# Nanobody variants against the Clp protease adaptor ClpS

The target is the bacterial ATP-dependent Clp protease adaptor ClpS.

Target sequence: MLEPLYHLVLLDDDQHTYAYVIEMLGKIFGYGREKSFALARIVDTAGRVVVETADHERVTLDQGKIHGYGPDPRIPTSKGSMSAVVEAADGS

Starting nanobody, numbered sequentially along the chain: QLQLVESGGGLVQAGGSLRLSCTASGSTYDTGWFRQGPGKEREFVAYILLSDGYTYYADSVKGRFTISRDNAKNTLYLQMNSLKSEDTAVYYCAANLILRHSRGVWGKGTRVTVSS

Co-folded model of the target and the binder:
């Protein structure tokens, strides 16, 4: 029996820097710098990027980590975390 | 206000080399080079993090271009070797990029023309 998979999708905004995304993805997911930079490039240019595909429990937990990571100290007007949404993966 | 000034652009024959410089008027935490060729969208070339000096390159320039930084001079460099005609572009220095259309501090650009 296959478990359904979900995408955790990071959404673009103008309150966070590339450096923030690289640090956050490294801390939450353990991603290396090249992968984290590539994901930052995609969210910047496309407005959204899938950062994880996993079961519902895992993506929901990690969504909470993204939402709790906090503002970007490099941007004085940054008031909170980035946003992420959970979506059902194709092929379910 | 942070300002970035590029220099070193010019006309060069294919196979030749150029070194671009970018001097920042203040502190930066990450910096890089982008370029825009005739009739094309601006594209990523190379990026370097202040924290540990880690570098990133576009596939089209790997092995030919080298990004480096002199922190004492607040200066970013791009060494461009084995230049090709497709490298013809205005090269922009960028710093402290923010998401949503790569906002941040941008220089005015320096033109590089590669002739055959």
């Amino acid at each position: 029996m296959l478990e359904p998979l979900y995408h955790l999708v990071l959404l673009d905004d103008d309150q966070h820097t590339y450096a923030y995304v690289i640090e956050m993805l490294g801390k939450i997911f353990g991603y290396g710098r090249e992968k984290s930079f590539a994901l930052a490039r995609i969210v910047d240019t496309a407005g959204r990027v899938v950062v994880e595909t996993a079961d519902h429990e895992r993506v929901t937990l990690d969504q909470g980590k993204i939402h709790g990571y906090g503002p970007d100290p490099r941007i004085p007007t940054s008031k909170g975390s980035m946003s992420a949404v959970v979506e059902a993966a194709d092929g379910s | 206000q942070l300002q970035l000034v590029e220099s070193g652009g010019g006309l060069v024959q294919a196979g030749g080399s150029l070194r671009l410089s970018c001097t920042a008027s203040g502190s930066t935490y990450d910096t890089g080079w982008f370029r825009q060729g005739p009739g094309k969208e601006r594209e990523f070339v190379a990026y370097i993090l202040l924290s540990d000096g880690y570098t990133y390159y576009a596939d089209s320039v790997k092995g030919r271009f080298t990004i480096s930084r002199d922190n004492a001079k607040n200066t970013l460099y791009l060494q461009m070797n084995s230049l090709k005609s497709e490298d013809t572009a205005v090269y922009y220095c960028a710093a402290n990029l923010i998401l949503r259309h790569s906002r941040g501090v941008w220089g005015k650009g320096t033109r590089v023309t590669v002739s055959s």

All structures and binding outcomes here are computed predictions, and none comes from an assay.

## The helical face and neighbouring loops

Step 1 makes D30->T and L49->H in the binder. D30 grazes ClpS A19, and L49 grazes ClpS I22 and R33. The modelled interface is plausibly as stable as before, so the start remains the parent sequence. H49 packs against all these residues and hydrogen-bonds to ClpS E23, but binder Y29 loses its packing, perhaps cancelling the benefit.

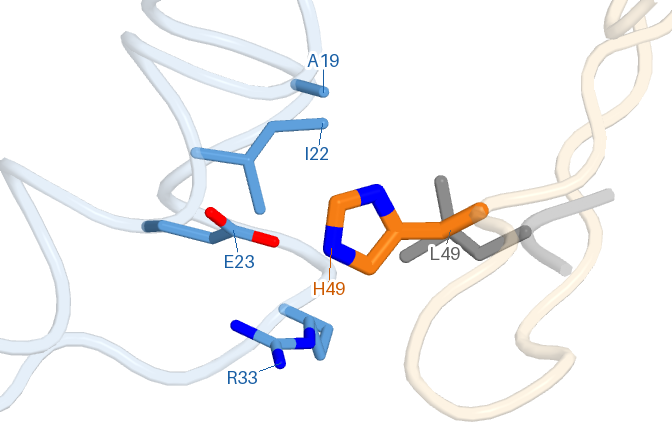
L49->H beside ClpS A19, I22, E23 and R33, with the old side chain gray, the new one orange and target residues blue. Each close-up shows one of several predicted models, with close polar atoms joined by dashes; the text goes by what most predictions agree on, which may be fewer bonds.

Step 2 combines Y29->D, I98->Y and S102->H. Y29 rests on ClpS T17 and R74, I98 on ClpS D14, H16, T17 and I75, and S102 hydrogen-bonds to ClpS D44. Predicted binding shows a loss relative to the parent sequence. Y98 keeps only ClpS I75, and H102 lacks the backbone bond to ClpS D44. A ring may fit poorly at 98, though that mutation is not isolated.

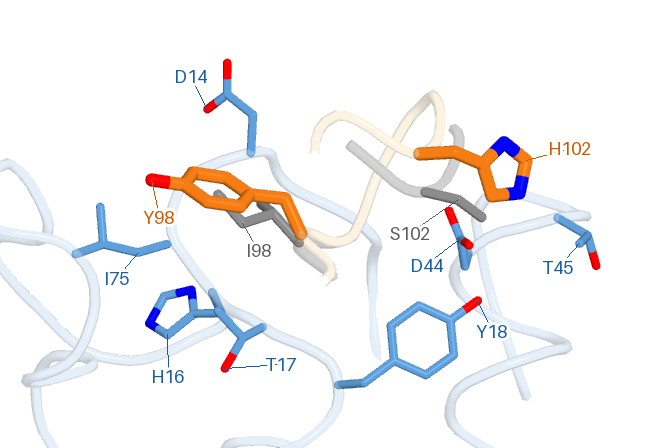
I98->Y and S102->H near ClpS D14, H16, T17, D44 and I75.

Step 3 makes S102->Y alone, replacing the serine bonded to ClpS D44. Predicted affinity stays level. Y102 keeps the backbone bond and lies against ClpS D44 and T45, so packing may substitute for the lost side-chain bond.

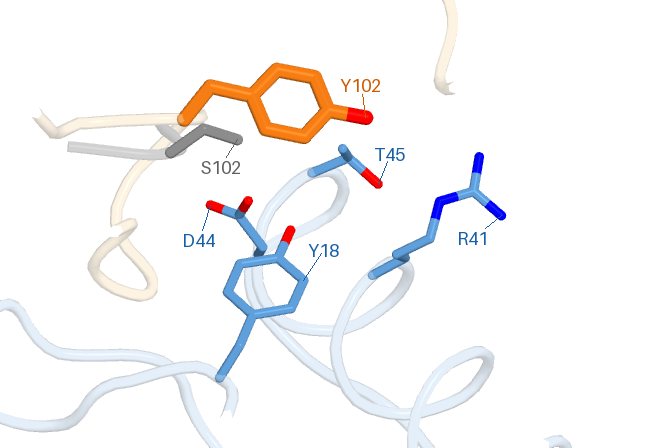
S102->Y near ClpS Y18, R41, D44 and T45.

Step 4 combines Y29->Q, Y54->Q and R103->Y. Y29 meets ClpS T17 and R74, Y54 covers ClpS R33 and E34, and R103 forms a salt bridge with ClpS D14. The modelled interface is plausibly less stable. Both glutamines pack less, Y103 has no lasting contact, and binder L97 loses its backbone bond to ClpS Y18. Any of these could contribute.

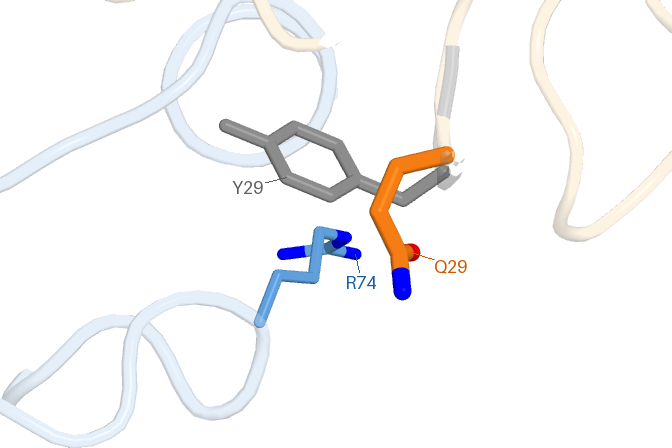
Y29->Q beside ClpS R74, with the old binder laid onto the new pose.

Step 5 pairs D30->W, at the fringe near ClpS A19, with Y56->N, whose tyrosine spans ClpS R33, E34 and F37. Computed binding is weaker than for the parent sequence. W30 reaches ClpS F37, but N56 only brushes the helix, suggesting that a small amide cannot replace the ring's broad surface.

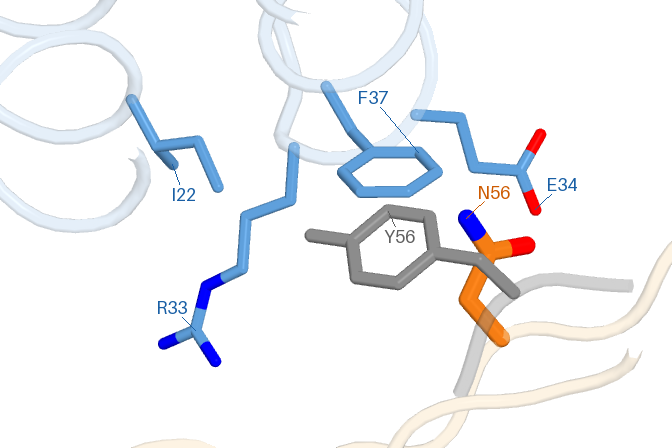
Y56->N facing ClpS I22, R33, E34 and F37.

## Around ClpS D14 and D44

Step 6 makes H101->R and R103->Y. The H101 backbone bonds to ClpS D44, while R103 pairs with ClpS D14. Expected affinity holds level. R101 keeps the backbone bond, which needs no particular side chain. Y103 loses the salt bridge, which seems dispensable here.

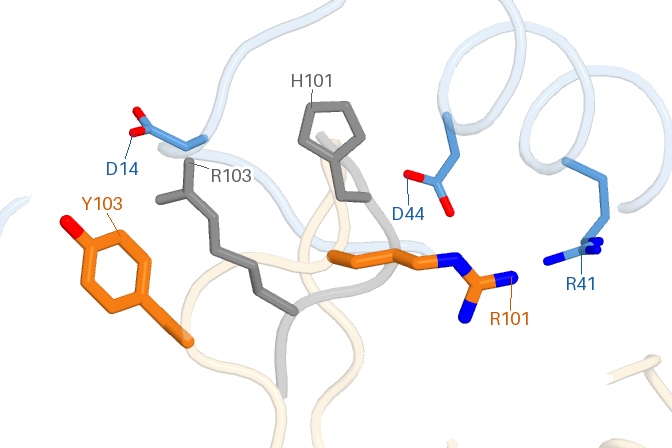
H101->R and R103->Y near ClpS D14, R41 and D44.

Step 7 combines Y29->Q, I98->H and S102->R, changing residues that meet ClpS T17 and R74, the loops around ClpS D14 and I75, and ClpS D44, respectively. The predicted interface is plausibly less stable. H98 retains only ClpS I75, while R102 loses the bonds to ClpS D44 and approaches ClpS R41. Lost packing and charge repulsion are both possible causes.

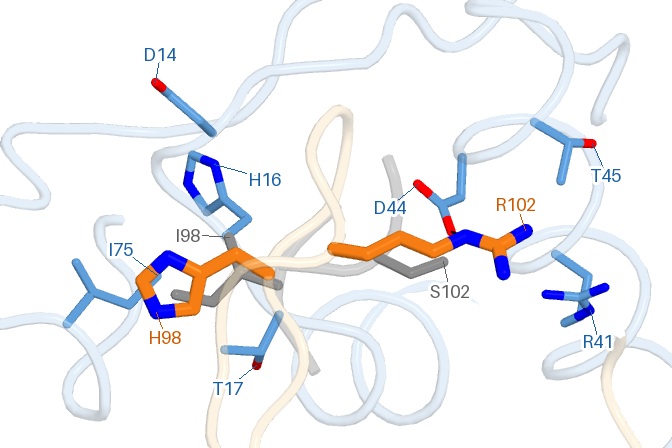
I98->H and S102->R near ClpS D14, H16, R41, D44 and I75.

## Around ClpS F37, Y18 and R74

Step 8 makes L49->V and Y56->D. L49 lightly touches ClpS I22 and R33, and Y56 covers ClpS R33, E34 and F37. Predicted binding loses ground. V49 falls out of contact, and D56 still meets ClpS F37 but puts negative charge beside ClpS E34. As in step 5, losing the ring probably matters.

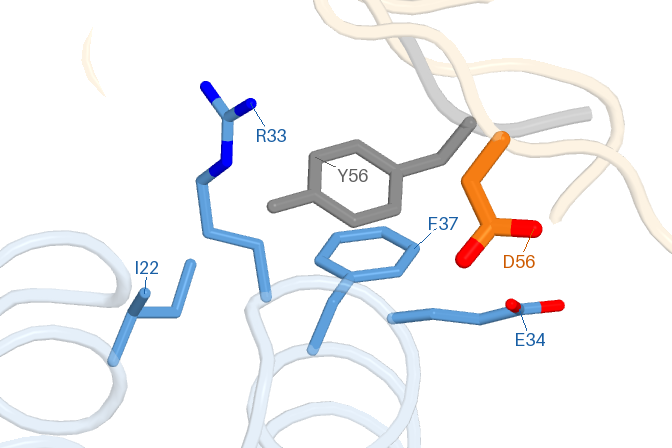
Y56->D facing ClpS I22, R33, E34 and F37.

Step 9 makes L97->V, shortening a residue that packs against ClpS Y18 and bonds to its backbone. Computed affinity stays level. V97 preserves both interactions, so a smaller aliphatic group appears sufficient.

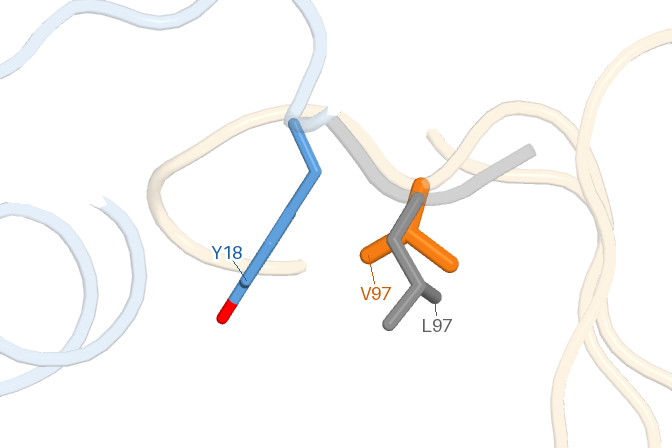
L97->V beside ClpS Y18.

Step 10 isolates Y29->D, removing the ring from ClpS T17 and R74. The modelled interface is plausibly as stable as before. D29 still contacts ClpS R74, and its tolerance suggests that the loss in step 2 involves the other mutations.

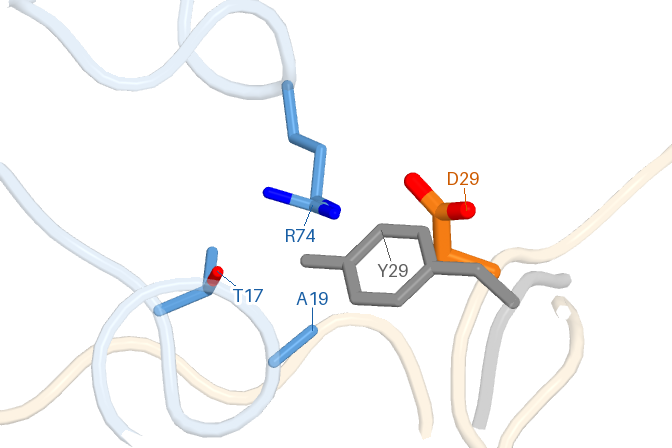
Y29->D near ClpS T17, A19 and R74.

## The binder's CDR3 loop and position 54

Step 11 makes H101->K and R103->K, at the backbone bond to ClpS D44 and the salt bridge to ClpS D14. Predicted binding shows a gain, and this variant becomes the parent sequence. K101 adds bonds to the backbone of ClpS D44 and T45, while K103 has no steady partner. Binder L99 gains a backbone bond to ClpS D13 as L97 and R100 lose bonds, so the loop may be seating differently.

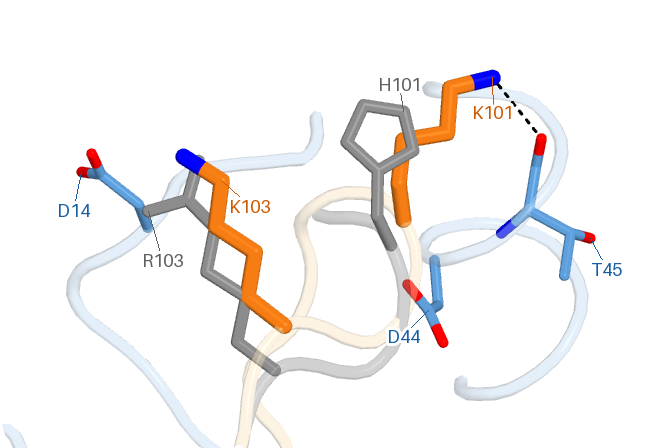
H101->K and R103->K near ClpS D14, D44 and T45.

Step 12 makes Y54->L, where the tyrosine now rests on ClpS R33. Expected affinity falls. L54 still touches that arginine, but binder Y56 loses ClpS I22 and R33. A flat ring at 54 may support this patch better than a branched chain.

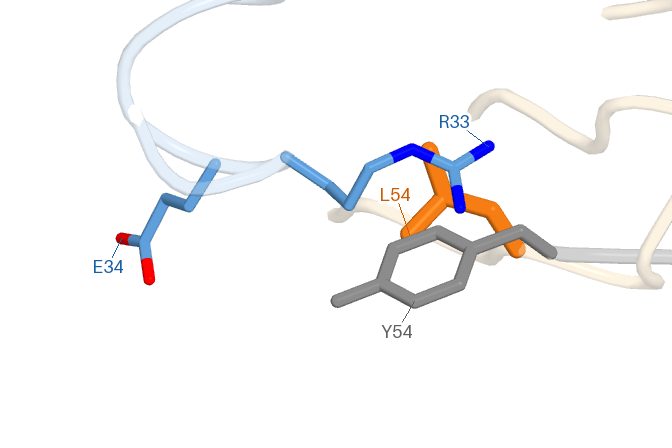
Y54->L beside ClpS R33 and E34.

Step 13 makes K101->H, replacing the lysine bonded to ClpS D44 and T45. The modelled interface is plausibly more stable, and the mutation is kept. H101 retains the backbone bonds to ClpS D44, binder R100 gains one, and binder Y47 reaches ClpS Y18. The parent sequence now differs from the start only by R103->K, which isolates its benefit, although direct contacts at 103 do not explain it.

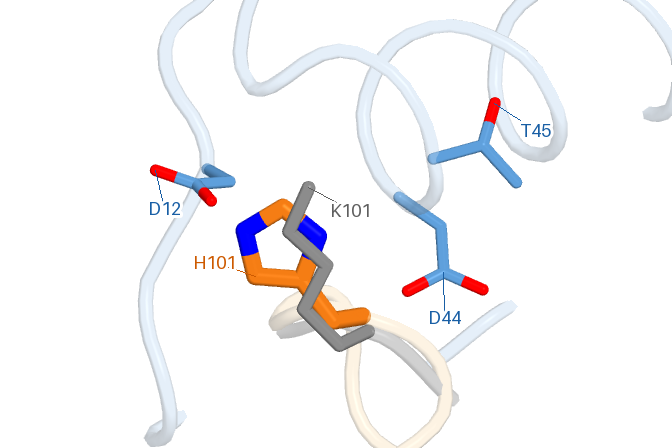
K101->H near ClpS D12, D44 and T45.

Step 14 pairs Y54->F, on ClpS R33, with S102->G, at the hydrogen bonds to ClpS D44. Computed binding shows a loss. F54 spreads across ClpS R33, E34 and F37, whereas G102 disengages. Lost bonds and a looser loop are the likelier cause.

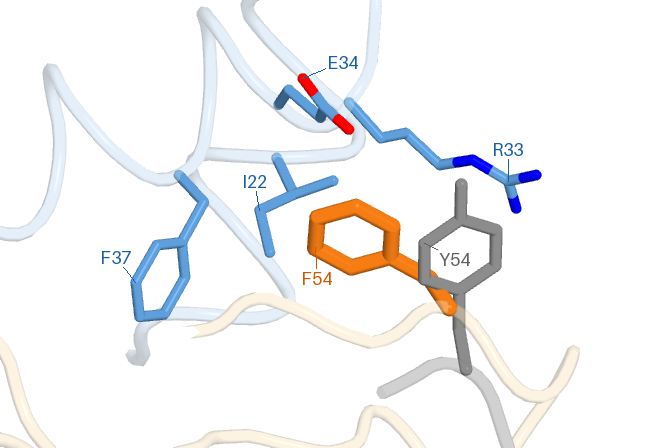
Y54->F facing ClpS I22, R33, E34 and F37.

Step 15 makes Y54->Q alone, again at the contact with ClpS R33. Predicted affinity falls sharply. Q54 still meets that arginine, and binder Y47 leaves ClpS Y18. These modest changes do not explain the size of the loss, but it fits a preference for a ring at 54.

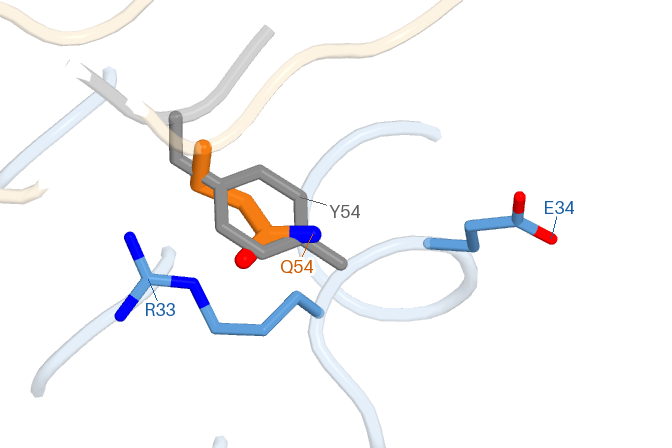
Y54->Q beside ClpS R33 and E34.

Step 16 makes H101->K and K103->Y. H101 bonds to ClpS D44 through its backbone, and K103 has no stable contact. The modelled interface is plausibly far less stable. Y103 finds no partner, and binder positions 99, 101 and 102 lose backbone bonds. Step 13 suggests that K101 bears some of the cost, and Y103 may further unsettle the loop.

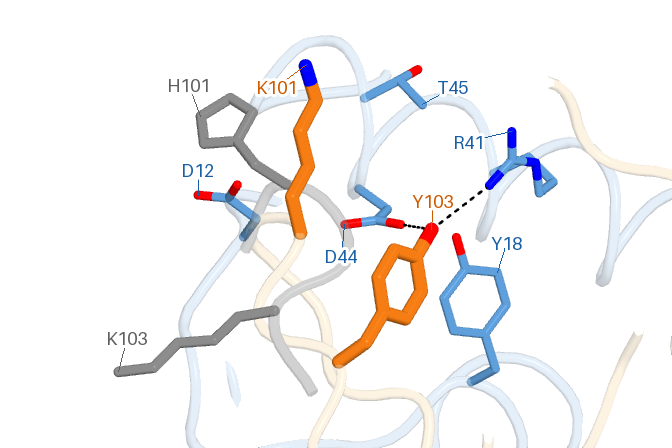
H101->K and K103->Y near ClpS D12, Y18, R41, D44 and T45.

## The ClpS R33 to D44 stretch and the acidic loop

Step 17 combines T31->M, Y54->F and S102->T. T31 has no steady target contact, Y54 rests on ClpS R33, and S102 bonds to ClpS D44. Predicted binding improves, and all three mutations enter the parent sequence. M31 stays out of contact, F54 covers ClpS R33, E34 and F37, and T102 bonds to ClpS R41 as well as D44. Wider packing and the added bond may both help, but neither is isolated.

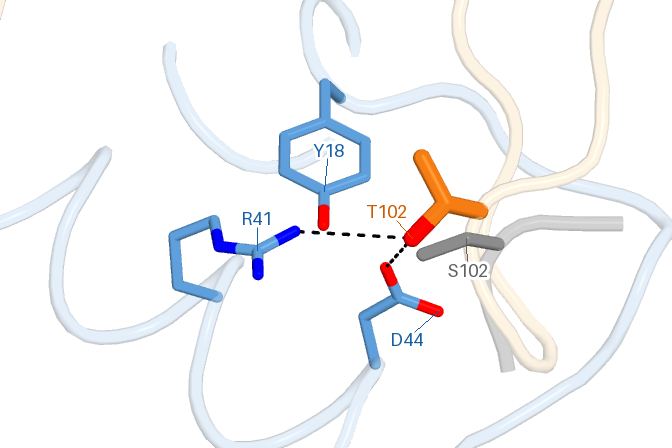
S102->T near ClpS Y18, R41 and D44.

Step 18 combines Y29->V, I98->T and R100->Y. Y29 touches ClpS T17, A19 and R74, and I98 touches ClpS D14 and I75. R100 lies along the acidic loop, with a salt bridge to ClpS D12. Computed affinity stays level. V29 disengages and T98 makes only glancing contact, but Y100 packs along ClpS D12 to D14 and keeps backbone bonds to ClpS D12 and D44, possibly compensating.

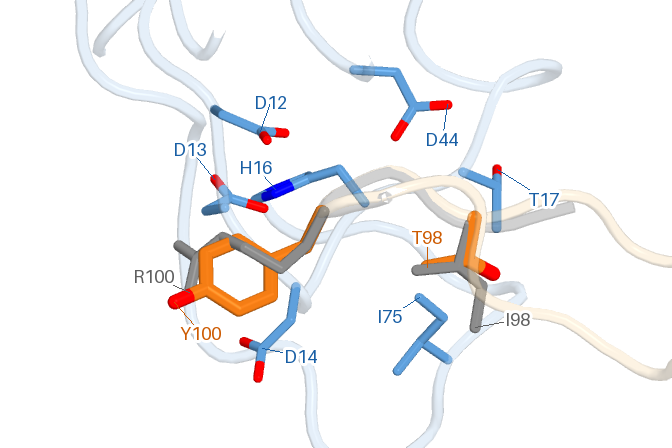
R100->Y and I98->T near ClpS D12, D13, D14, D44 and I75.

Step 19 makes H101->K, at the backbone bonds to ClpS D44. The predicted interface is plausibly as stable as before, so H101 stays. K101 makes the same bonds, which probably explains the parity in this background.

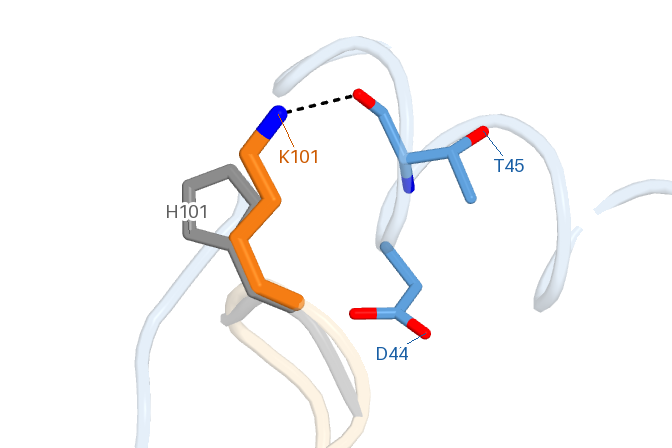
H101->K beside ClpS D44 and T45.

## The whole interface

The best variant is that of step 17, carrying T31->M, Y54->F, S102->T and R103->K. It ranks far above the start in predicted binding, and its interface is modelled with confidence.

Final sequence: QLQLVESGGGLVQAGGSLRLSCTASGSTYDMGWFRQGPGKEREFVAYILLSDGFTYYADSVKGRFTISRDNAKNTLYLQMNSLKSEDTAVYYCAANLILRHTKGVWGKGTRVTVSS

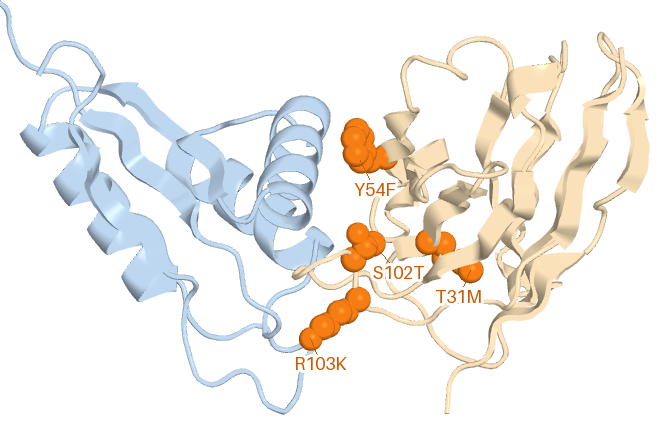
The final complex, with ClpS pale blue, the binder pale orange and side chains that differ from the start as orange spheres.

On the helical patch of ClpS R33, E34 and F37, the predictions favor aromatic binder residues: phenylalanine or tyrosine at 54 and tyrosine at 56. Binder F44 and Y47 add packing and D52 pairs with ClpS R33, though none of these is varied.

Along CDR3, they favor a backbone that bonds to ClpS D12, D13, H16, Y18 and D44. Binder L99, also unvaried, sits among ClpS Y18, V21, V43 and M82. Position 97 accepts leucine or valine, and histidine at 101 matches or beats lysine. Position 102 suits a residue that keeps hold of ClpS D44, such as threonine or serine. Lysine is preferred at 103, where it pairs with ClpS D14 in the final model. Position 29 is comparatively tolerant.

The predictions argue against leucine or glutamine at binder position 54. With less certainty, because the evidence comes from combined mutations, they also disfavor asparagine or aspartate at 56, rings at 98, and glycine or arginine at 102.